The target is the large ribosomal subunit protein mL53 from *Mytilus*.

Target sequence: MAGFSRAGYSRVINPMKKTLEAFHLRSMKSIKFTFDPYHPNVRSMRECLFLIKQARILKTNLNCATKVDVKSNRCDPEINIAFIDDHKVKFKTSELTTLDILQRLHEFSDEKDPKKNEKVVVMTKAKKRSK

Starting binder sequence: MIVKSANGTEHEVSEEEHERFLKVMRKELEEALELAVDGEFGVPMFGYFIFKKDGKYYLAFEEFENEYSEPLTKEEVIEEIMEEVKNLEPLPQ

Predicted complex (target, then binder):
């Protein structure tokens, strides 16, 4: 435990691990990663794609289609999300770090999480009294 | 030249563009290995978690894998990963 995490290095790695530990795909119907591997600013896209495709995260929603659309037209990288409520989000990743992307994806997924919304309704009526 | 992604999609790219791509990938890999901290769980890079211990590097495919590669030097990690970059994701899939 001692020396497990160094202060300077852990400021990036710890937030990324924390975000991934809470990460889920429950609110998403599909997520599509579009990029040209020859574009100069796709490192963060590649890292994010790898981290999200881990078995633990995919198991949070086996019905979520994870798509990769590889282009050769030097387009800017982007992520397209379709949610279970048919809402859609597109955002560009050229200027984003891996942590930036993960945090934004987590925010989108968590905002529409059916388990979170279900818990909030229960907590506002019944749970408040029991605690 | 034609580079085939893992999903079977074919991409026509110039040799110059492919060479530039490989140089960028190698530079990114070298940078990640420089930042790796001994004894800590490694940085996720190029389809691996790269773990550094006692001056050697270890590759794992999953975050909490019990099995790692054999101990590799920095140069051996670069050679192994760059060979995969030529033929796999994130190559032009």
């Amino acid at each position: 435990m001692a020396g497990f995490s160094r202060a300077g290095y852990s400021r990036v790695i710890n937030p990324m691990k924390k975000t991934l530990e809470a990460f889920h795909l429950r609110s998403m119907k599909s997520i599509k990663f579009t990029f040209d591997p020859y574009h100069p600013n796709v490192r963060s896209m590649r890292e994010c794609l790898f981290l999200i495709k881990q078995a633990r995260i995919l198991k949070t929603n086996l019905n979520c289609a994870t798509k990769v659309d590889v282009k050769s037209n030097r387009c800017d990288p982007e992520i397209n999300i379709a949610f279970i409520d048919d809402h859609k989000v597109k955002f560009k990743t050229s200027e984003l770090t891996t942590l930036d992307i993960l945090q934004r994806l987590h925010e989108f997924s968590d905002e529409k999480d059916p388990k979170k919304n279900e818990k909030v309704v229960v907590m506002t009526k019944a749970k408040k009294r029991s605690k | 030249m034609i580079v085939k992604s893992a999903n079977g999609t074919e991409h026509e790219v110039s040799e110059e563009e492919h060479e530039r791509f490989l140089k960028v990938m190698r530079k990114e890999l070298e940078e990640a290995l420089e930042l790796a901290v001994d004894g800590e769980f490694g940085v996720p890079m190029f389809g691996y978690f790269i773990f550094k211990k006692d001056g050697k590097y270890y590759l794992a495919f999953e975050e909490f894998e019990n099995e790692y590669s054999e101990p590799l030097t920095k140069e051996e990690v670069i050679e192994e990963i760059m060979e995969e970059v030529k033929n796999l994701e994130p190559l032009p899939q």

All structures and binding changes described here are computed, from a model that scores predicted interfaces; none is measured.

### Variant 1: Glu10 and Phe61

The mutations are glutamate 10 to aspartate, in strand 2, and phenylalanine 61 to methionine, in a loop. The pair outperforms the starting design in silico by a plain margin and becomes the template. Glu10 has no steady target contact, whereas Asp10 lightly touches target Ser72. Residue 61 grazes target Phe50 before and after. Elsewhere, binder Phe21 loses its contact with target Pro37. These small changes do not explain the gain, and neither mutation can be credited alone.

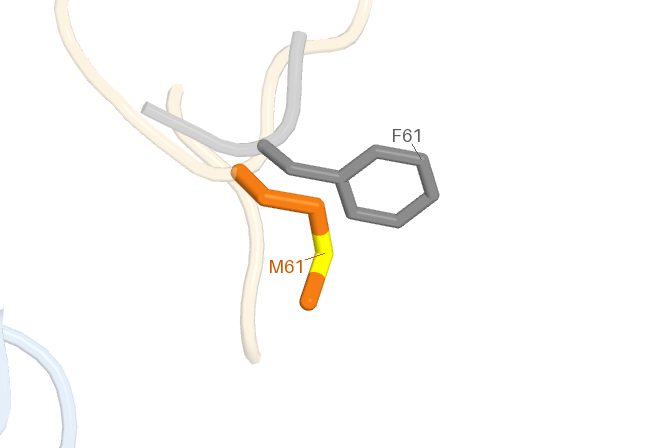
Close-up of phenylalanine 61 to methionine, with the old side chain gray and the new one orange; no target residue (blue) is close enough to be drawn. Throughout, dashed lines are the polar contacts of just the one model drawn; the text counts only contacts that most of the models share.

### Variant 2: Phe21

The mutation is phenylalanine 21 to tyrosine, in helix 1. It underperforms the template in silico, a plain predicted loss, so phenylalanine stays. Phe21 lies against target Tyr38; Tyr21 keeps that contact and adds target Pro37. More contact therefore does not bring a better prediction here. The tyrosine hydroxyl is perhaps a poor fit for a surface that the purely nonpolar ring already suits.

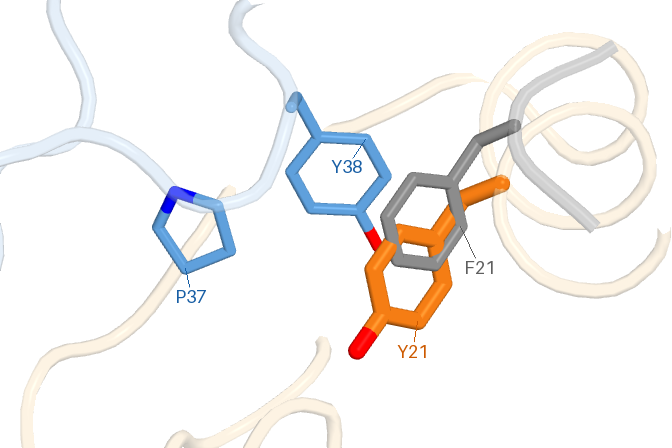
Close-up of phenylalanine 21 to tyrosine, with target Pro37 and Tyr38.

### Variant 3: Val37

The mutation is valine 37 to threonine, in a loop. It brings a plain predicted gain over the template and is carried forward with Asp10 and Met61. Val37 only brushes target Arg6, and Thr37 has no steady target contact at all. The visible gains are elsewhere in the binder: Glu31 forms a salt bridge with target Arg43, Glu40 forms one with target Lys17, and Phe41 reaches target Leu20. Threonine's greater polarity may suit this loop better, with the benefit felt indirectly.

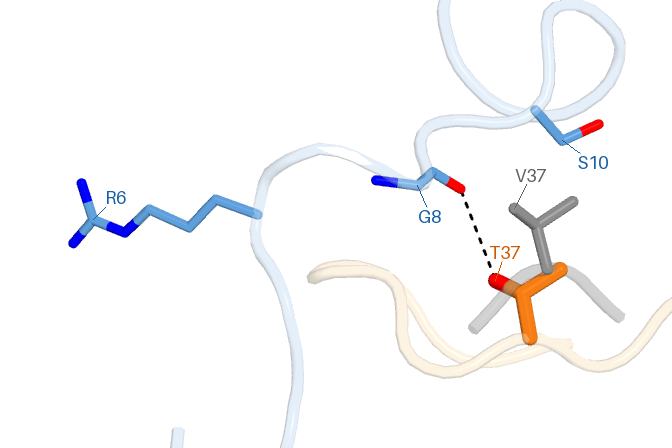
Close-up of valine 37 to threonine, with target Arg6, Gly8 and Ser10.

### Variant 4: Asp38

The mutation is aspartate 38 to valine, in the loop beside Thr37. In silico it underperforms the template by a plain margin and is dropped. Asp38 has no steady target contact, and Val38 gains only a faint touch on target Arg6. The contacts leave the loss unexplained. One possibility is that this loop favors a charged, polar side chain over a nonpolar one.

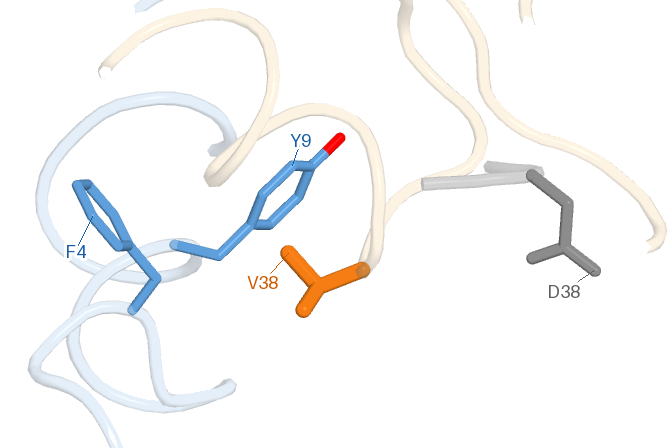
Close-up of aspartate 38 to valine, with target Phe4 and Tyr9.

### Variant 5: Tyr58 and Leu91

The mutations are tyrosine 58 to phenylalanine, in strand 5, and leucine 91 to phenylalanine, in a loop near the C-terminus. The prediction is essentially level with the template, which is kept. Residue 58 has no steady target contact in either form. Leu91 sits against target Phe35, and Phe91 extends to target Pro37 and Arg46 as well. The larger ring covers more surface, yet the added contact yields no predicted advantage for the pair.

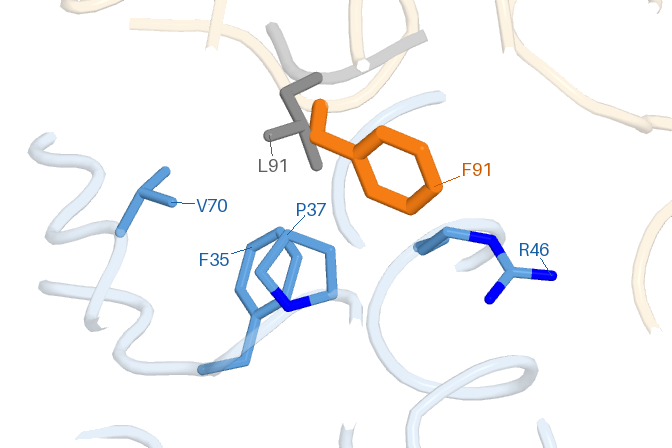
Close-up of leucine 91 to phenylalanine, with target Phe35, Pro37, Arg46 and Val70.

### Variant 6: Glu28 and Asp38

The mutations are glutamate 28 to lysine, in helix 1, and aspartate 38 to alanine, in the loop. Together they cause a large predicted loss, and the template stands. Glu28 lies against target Arg43 and forms a salt bridge with target Arg46; Asp38 has no steady contact. The model finds no reliable placement for the variant, so its new contacts cannot be read. Lysine would set positive charge against two arginines, a likely contributor, though the pair does not separate the two effects.

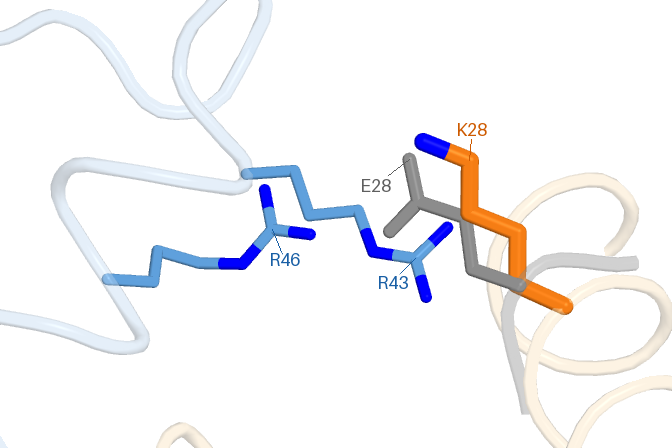
Close-up of glutamate 28 to lysine, laid onto the earlier design's pose, with target Arg43 and Arg46.

### Variant 7: Asp38

The mutation is aspartate 38 to tyrosine. Tested alone, it brings a large predicted loss, and aspartate is retained. Neither residue has a steady target contact, but the modelled binder shifts on the target. Phe21 picks up target Pro37, while the backbone of Glu63 loses its hydrogen bond to target Gln54. Tyrosine is bulkier than aspartate and uncharged, and either difference could disturb the loop.

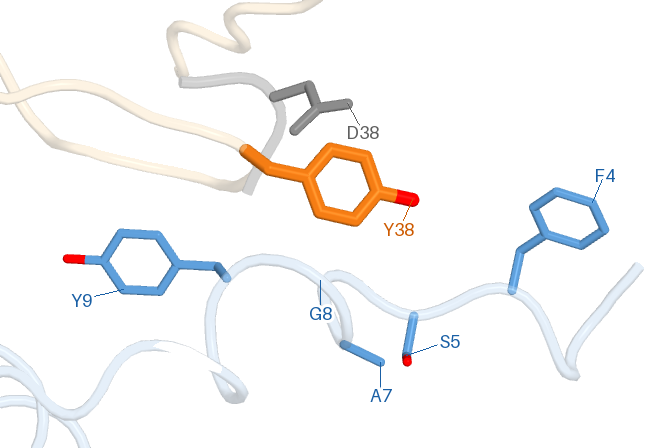
Close-up of aspartate 38 to tyrosine, with target Phe4, Ser5, Ala7, Gly8 and Tyr9.

### Variant 8: Glu40 and Glu62

The mutations are glutamate 40 to valine and glutamate 62 to glutamine, both in loops. The double variant falls far below the template in silico and is set aside. Glu40 forms a salt bridge with target Lys17, while Glu62 lightly touches target Gln54 and Ala55. No dependable pose emerges for the variant. Both mutations remove negative charge, and valine cannot pair with Lys17, which may matter most; the two are not tested separately.

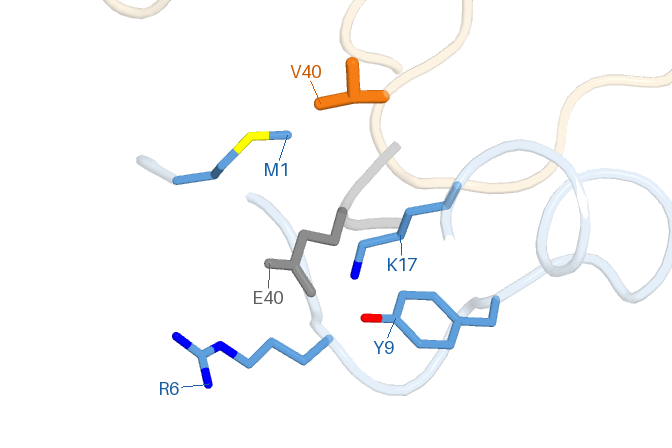
Close-up of glutamate 40 to valine, laid onto the earlier design's pose, with target Met1, Arg6, Tyr9 and Lys17.

### Variant 9: Met25 and Tyr68

The mutations are methionine 25 to phenylalanine, in helix 1, and tyrosine 68 to phenylalanine, in a loop. The predicted loss is large, and neither is kept. Met25 rests on target Arg46, whereas Tyr68 has no steady target contact. The model cannot place the variant with confidence. A stiff aromatic ring may fit less well against Arg46 than methionine's flexible chain, but the change at Tyr68 could also contribute.

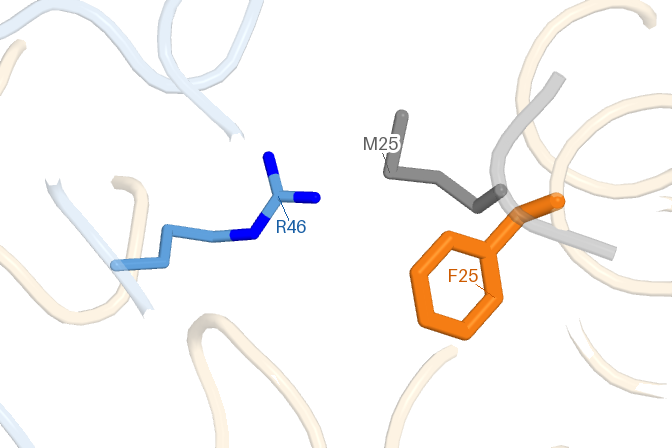
Close-up of methionine 25 to phenylalanine, laid onto the earlier design's pose, with target Arg46.

### Variant 10: His18

The mutation is histidine 18 to lysine, in helix 1. This single change greatly underperforms the template in silico, so histidine remains. His18 makes a hydrogen bond to target Tyr38; with lysine, the model no longer settles on a pose. Lysine can also form hydrogen bonds, so that ability alone is not the issue. Its positive charge, on a face that meets several target arginines, is a plausible cause.

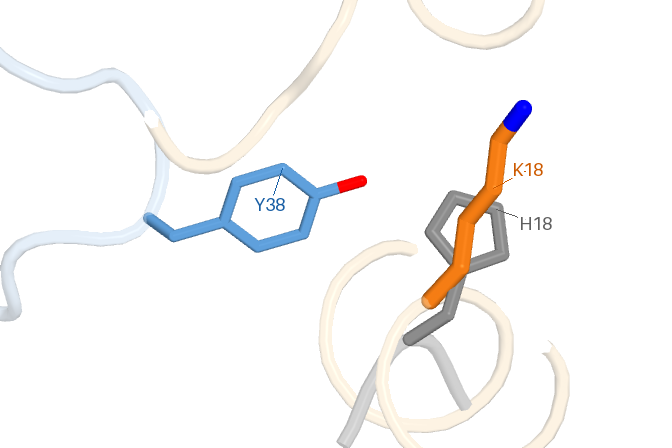
Close-up of histidine 18 to lysine, laid onto the earlier design's pose, with target Tyr38.

### Variant 11: His11 and Phe51

The mutations are histidine 11 to asparagine, in strand 2, and phenylalanine 51 to tyrosine, in strand 4. The pair shows a large predicted loss and leaves the template unchanged. His11 lies against target Pro37, Tyr38 and Ser72, while Phe51 has no steady target contact. No trustworthy pose is found for the variant. Asparagine is smaller and lacks an aromatic ring, so it may cover this patch poorly, although the share due to residue 51 is unknown.

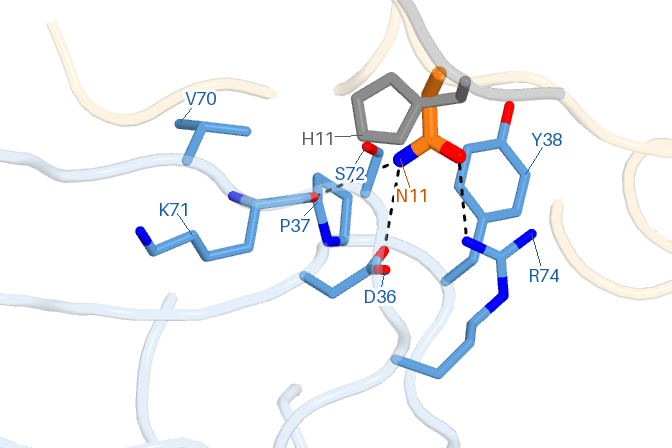
Close-up of histidine 11 to asparagine, with target Asp36, Pro37, Tyr38, Val70, Lys71, Ser72 and Arg74.

### Variant 12: Asp38 and Phe41

The mutations are aspartate 38 to lysine and phenylalanine 41 to isoleucine, in the same loop. In silico, the pair performs far worse than the template and goes no further. Phe41 covers target Ile13, Met16, Lys17 and Leu20; Ile41 touches only target Tyr9. Lys38 also grazes Tyr9, and the salt bridge from Glu40 to target Lys17 disappears. Isoleucine is nonpolar too, but smaller and not aromatic, which may explain the lost coverage. The mutations' separate effects remain unresolved.

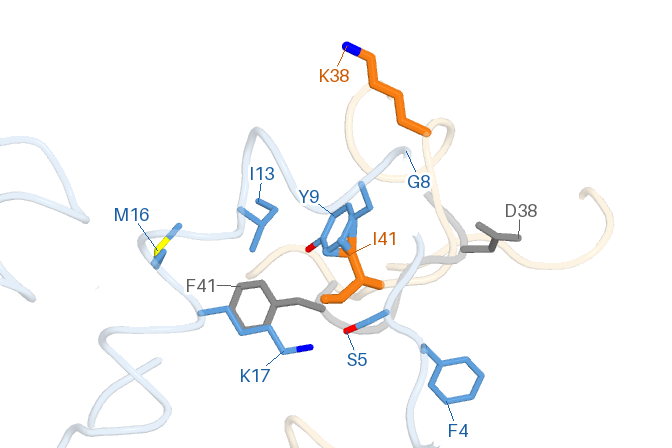
Close-up of phenylalanine 41 to isoleucine and aspartate 38 to lysine, with target Phe4, Ser5, Gly8, Tyr9, Ile13, Met16 and Lys17.

### Variant 13: Glu63

The mutation is glutamate 63 to lysine, in a loop. Acting alone, it produces a large predicted loss, and glutamate stays in the template. The Glu63 side chain forms a salt bridge with target Arg56, while its backbone hydrogen-bonds to target Gln54. The variant has no pose the model trusts. Swapping negative for positive charge opposite Arg56 would turn attraction into repulsion, the likeliest reason for the loss.

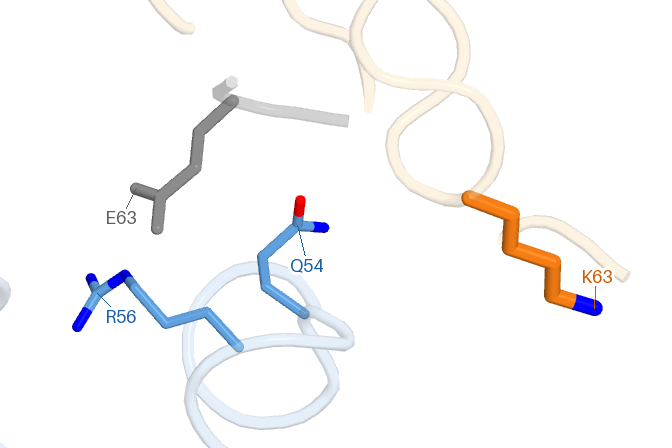
Close-up of glutamate 63 to lysine, laid onto the earlier design's pose, with target Gln54 and Arg56.

### Variant 14: Val13 and Phe51

The mutations are valine 13 to isoleucine, in strand 2, and phenylalanine 51 to glutamate, in strand 4. Together they underperform the template in silico by a wide margin and are discarded. Val13 lies against target Tyr38; Phe51 has no steady target contact. The model gives no firm placement, so the contacts cannot explain the result. Glutamate puts a charge where a nonpolar ring stood, which may be the more disruptive change, but this pair cannot show it.

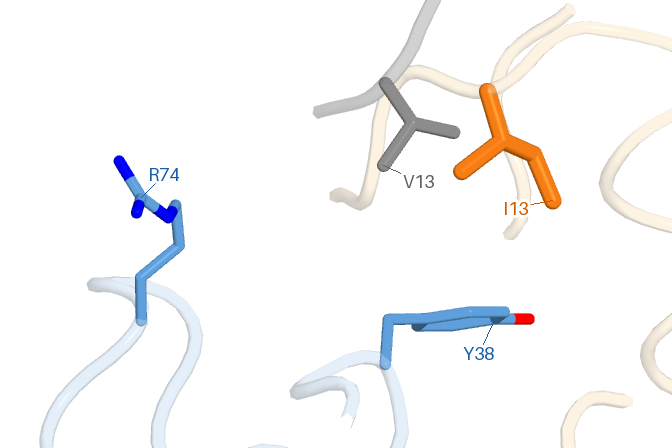
Close-up of valine 13 to isoleucine, with target Tyr38 and Arg74.

### Variant 15: Val13 and Phe41

The mutations are valine 13 to isoleucine and phenylalanine 41 to glutamine. A large predicted loss follows, and the template is unchanged. Ile13 keeps the contact with target Tyr38, but Gln41 loses all of Phe41's steady contacts: target Ile13, Met16, Lys17 and Leu20. Glu28 and Glu31 also lose their contacts with target Arg43, and Glu28 its salt bridge with target Arg46. New contacts by Glu12, His18 and Pro90 do not offset this. Polar glutamine probably suits the largely nonpolar patch poorly, though the mutations are not separated.

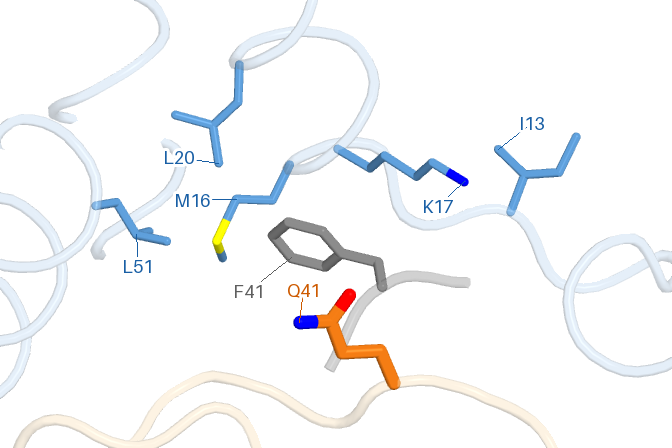
Close-up of phenylalanine 41 to glutamine, with target Ile13, Met16, Lys17, Leu20 and Leu51.

### Variant 16: Asp10 and Phe49

The mutations are aspartate 10 to asparagine, in strand 2, and phenylalanine 49 to threonine, in strand 4. The pair falls far short of the template in silico, and both original residues remain. Asp10 barely reaches target Ser72, whereas Phe49 covers target Phe50, Leu51 and Gln54. The variant's pose is unreliable. Threonine is smaller and more polar than phenylalanine, so weaker coverage of Phe50 and Leu51 is a reasonable suspicion, but the loss of charge at residue 10 may also count.

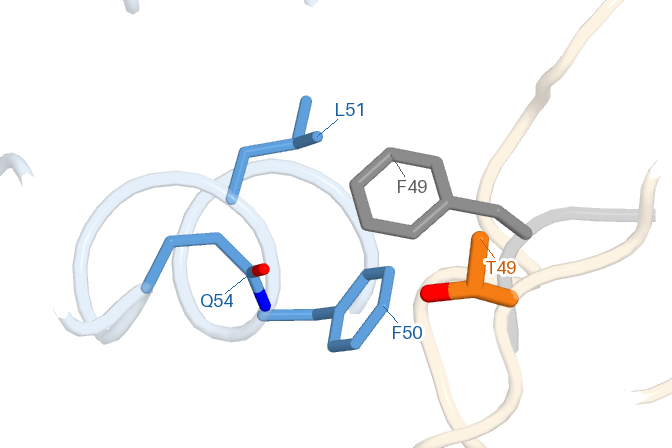
Close-up of phenylalanine 49 to threonine, laid onto the earlier design's pose, with target Phe50, Leu51 and Gln54.

### Variant 17: Glu12

The mutation is glutamate 12 to aspartate, in strand 2. In silico it is practically indistinguishable from the template, which is retained. Both residues make only a slight contact with target Arg74, and binder Leu91 gains contact with target Arg46. Aspartate is shorter but keeps the negative charge, which may be why so little changes.

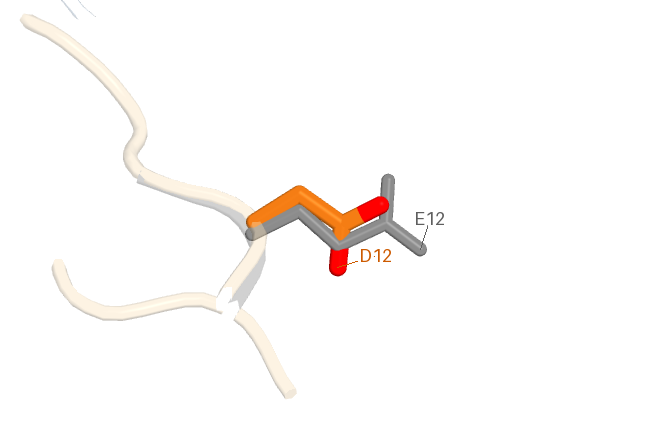
Close-up of glutamate 12 to aspartate; no target residue is close enough to be drawn.

### Variant 18: Phe21 and Glu28

The mutations are phenylalanine 21 to tryptophan and glutamate 28 to tryptophan, both in helix 1. The predicted loss is large, and the template holds. Phe21 lies against target Tyr38; Glu28 contacts target Arg43 and forms a salt bridge with target Arg46. No confident placement is available for the variant. Tryptophan cannot supply glutamate's negative charge, a probable cost at residue 28, while the larger ring at residue 21 may add to it.

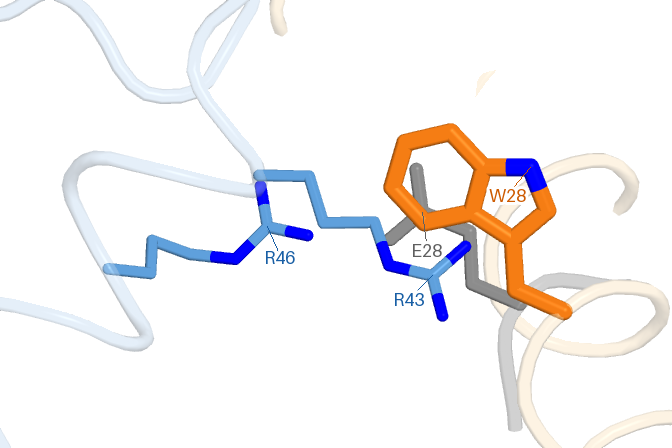
Close-up of glutamate 28 to tryptophan, laid onto the earlier design's pose, with target Arg43 and Arg46.

### The final design

The best design carries aspartate 10, methionine 61 and threonine 37. It outperforms the starting design in silico by a large margin, with a confidently predicted interface.

Final binder sequence: MIVKSANGTDHEVSEEEHERFLKVMRKELEEALELATDGEFGVPMFGYFIFKKDGKYYLAMEEFENEYSEPLTKEEVIEEIMEEVKNLEPLPQ

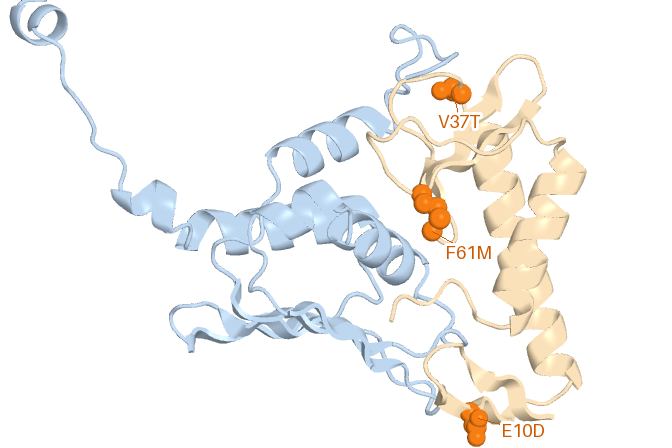
The whole final complex, with the target pale blue, the binder pale orange and the side chains that differ from the start as orange spheres.

### What this target wants from a binder

The predictions favor negative charge facing the target's basic residues. Glu63 opposite Arg56 has the clearest support, because its reversal to lysine was tested alone. Glu28 near Arg43 and Arg46, and Glu40 near Lys17, fit the same pattern, but their mutations came in pairs. Glu17 and Glu31 also form salt bridges, with Arg74 and Arg43, but were never varied.

Nonpolar aromatic side chains appear to suit two patches: Phe41 over Ile13, Met16, Lys17 and Leu20, and Phe49 over Phe50, Leu51 and Gln54. Their replacements were also tested only in pairs. At position 21, phenylalanine is preferred to tyrosine. Around Tyr38, histidine 18 is clearly favored over lysine, and histidine 11 is probably worth keeping. Methionine 25 against Arg46 is a sensible default.

Direct contact is not everything. Threonine 37 helps without steady contact, and aspartate 38 is best left alone: valine and tyrosine both lose there as single mutations. Extra contact from tyrosine 21 or phenylalanine 91 brings no predicted gain.

The predictions therefore advise against placing lysine opposite the target's arginines, trading acids for neutral residues at salt bridges, or shrinking the aromatic residues that cover nonpolar patches.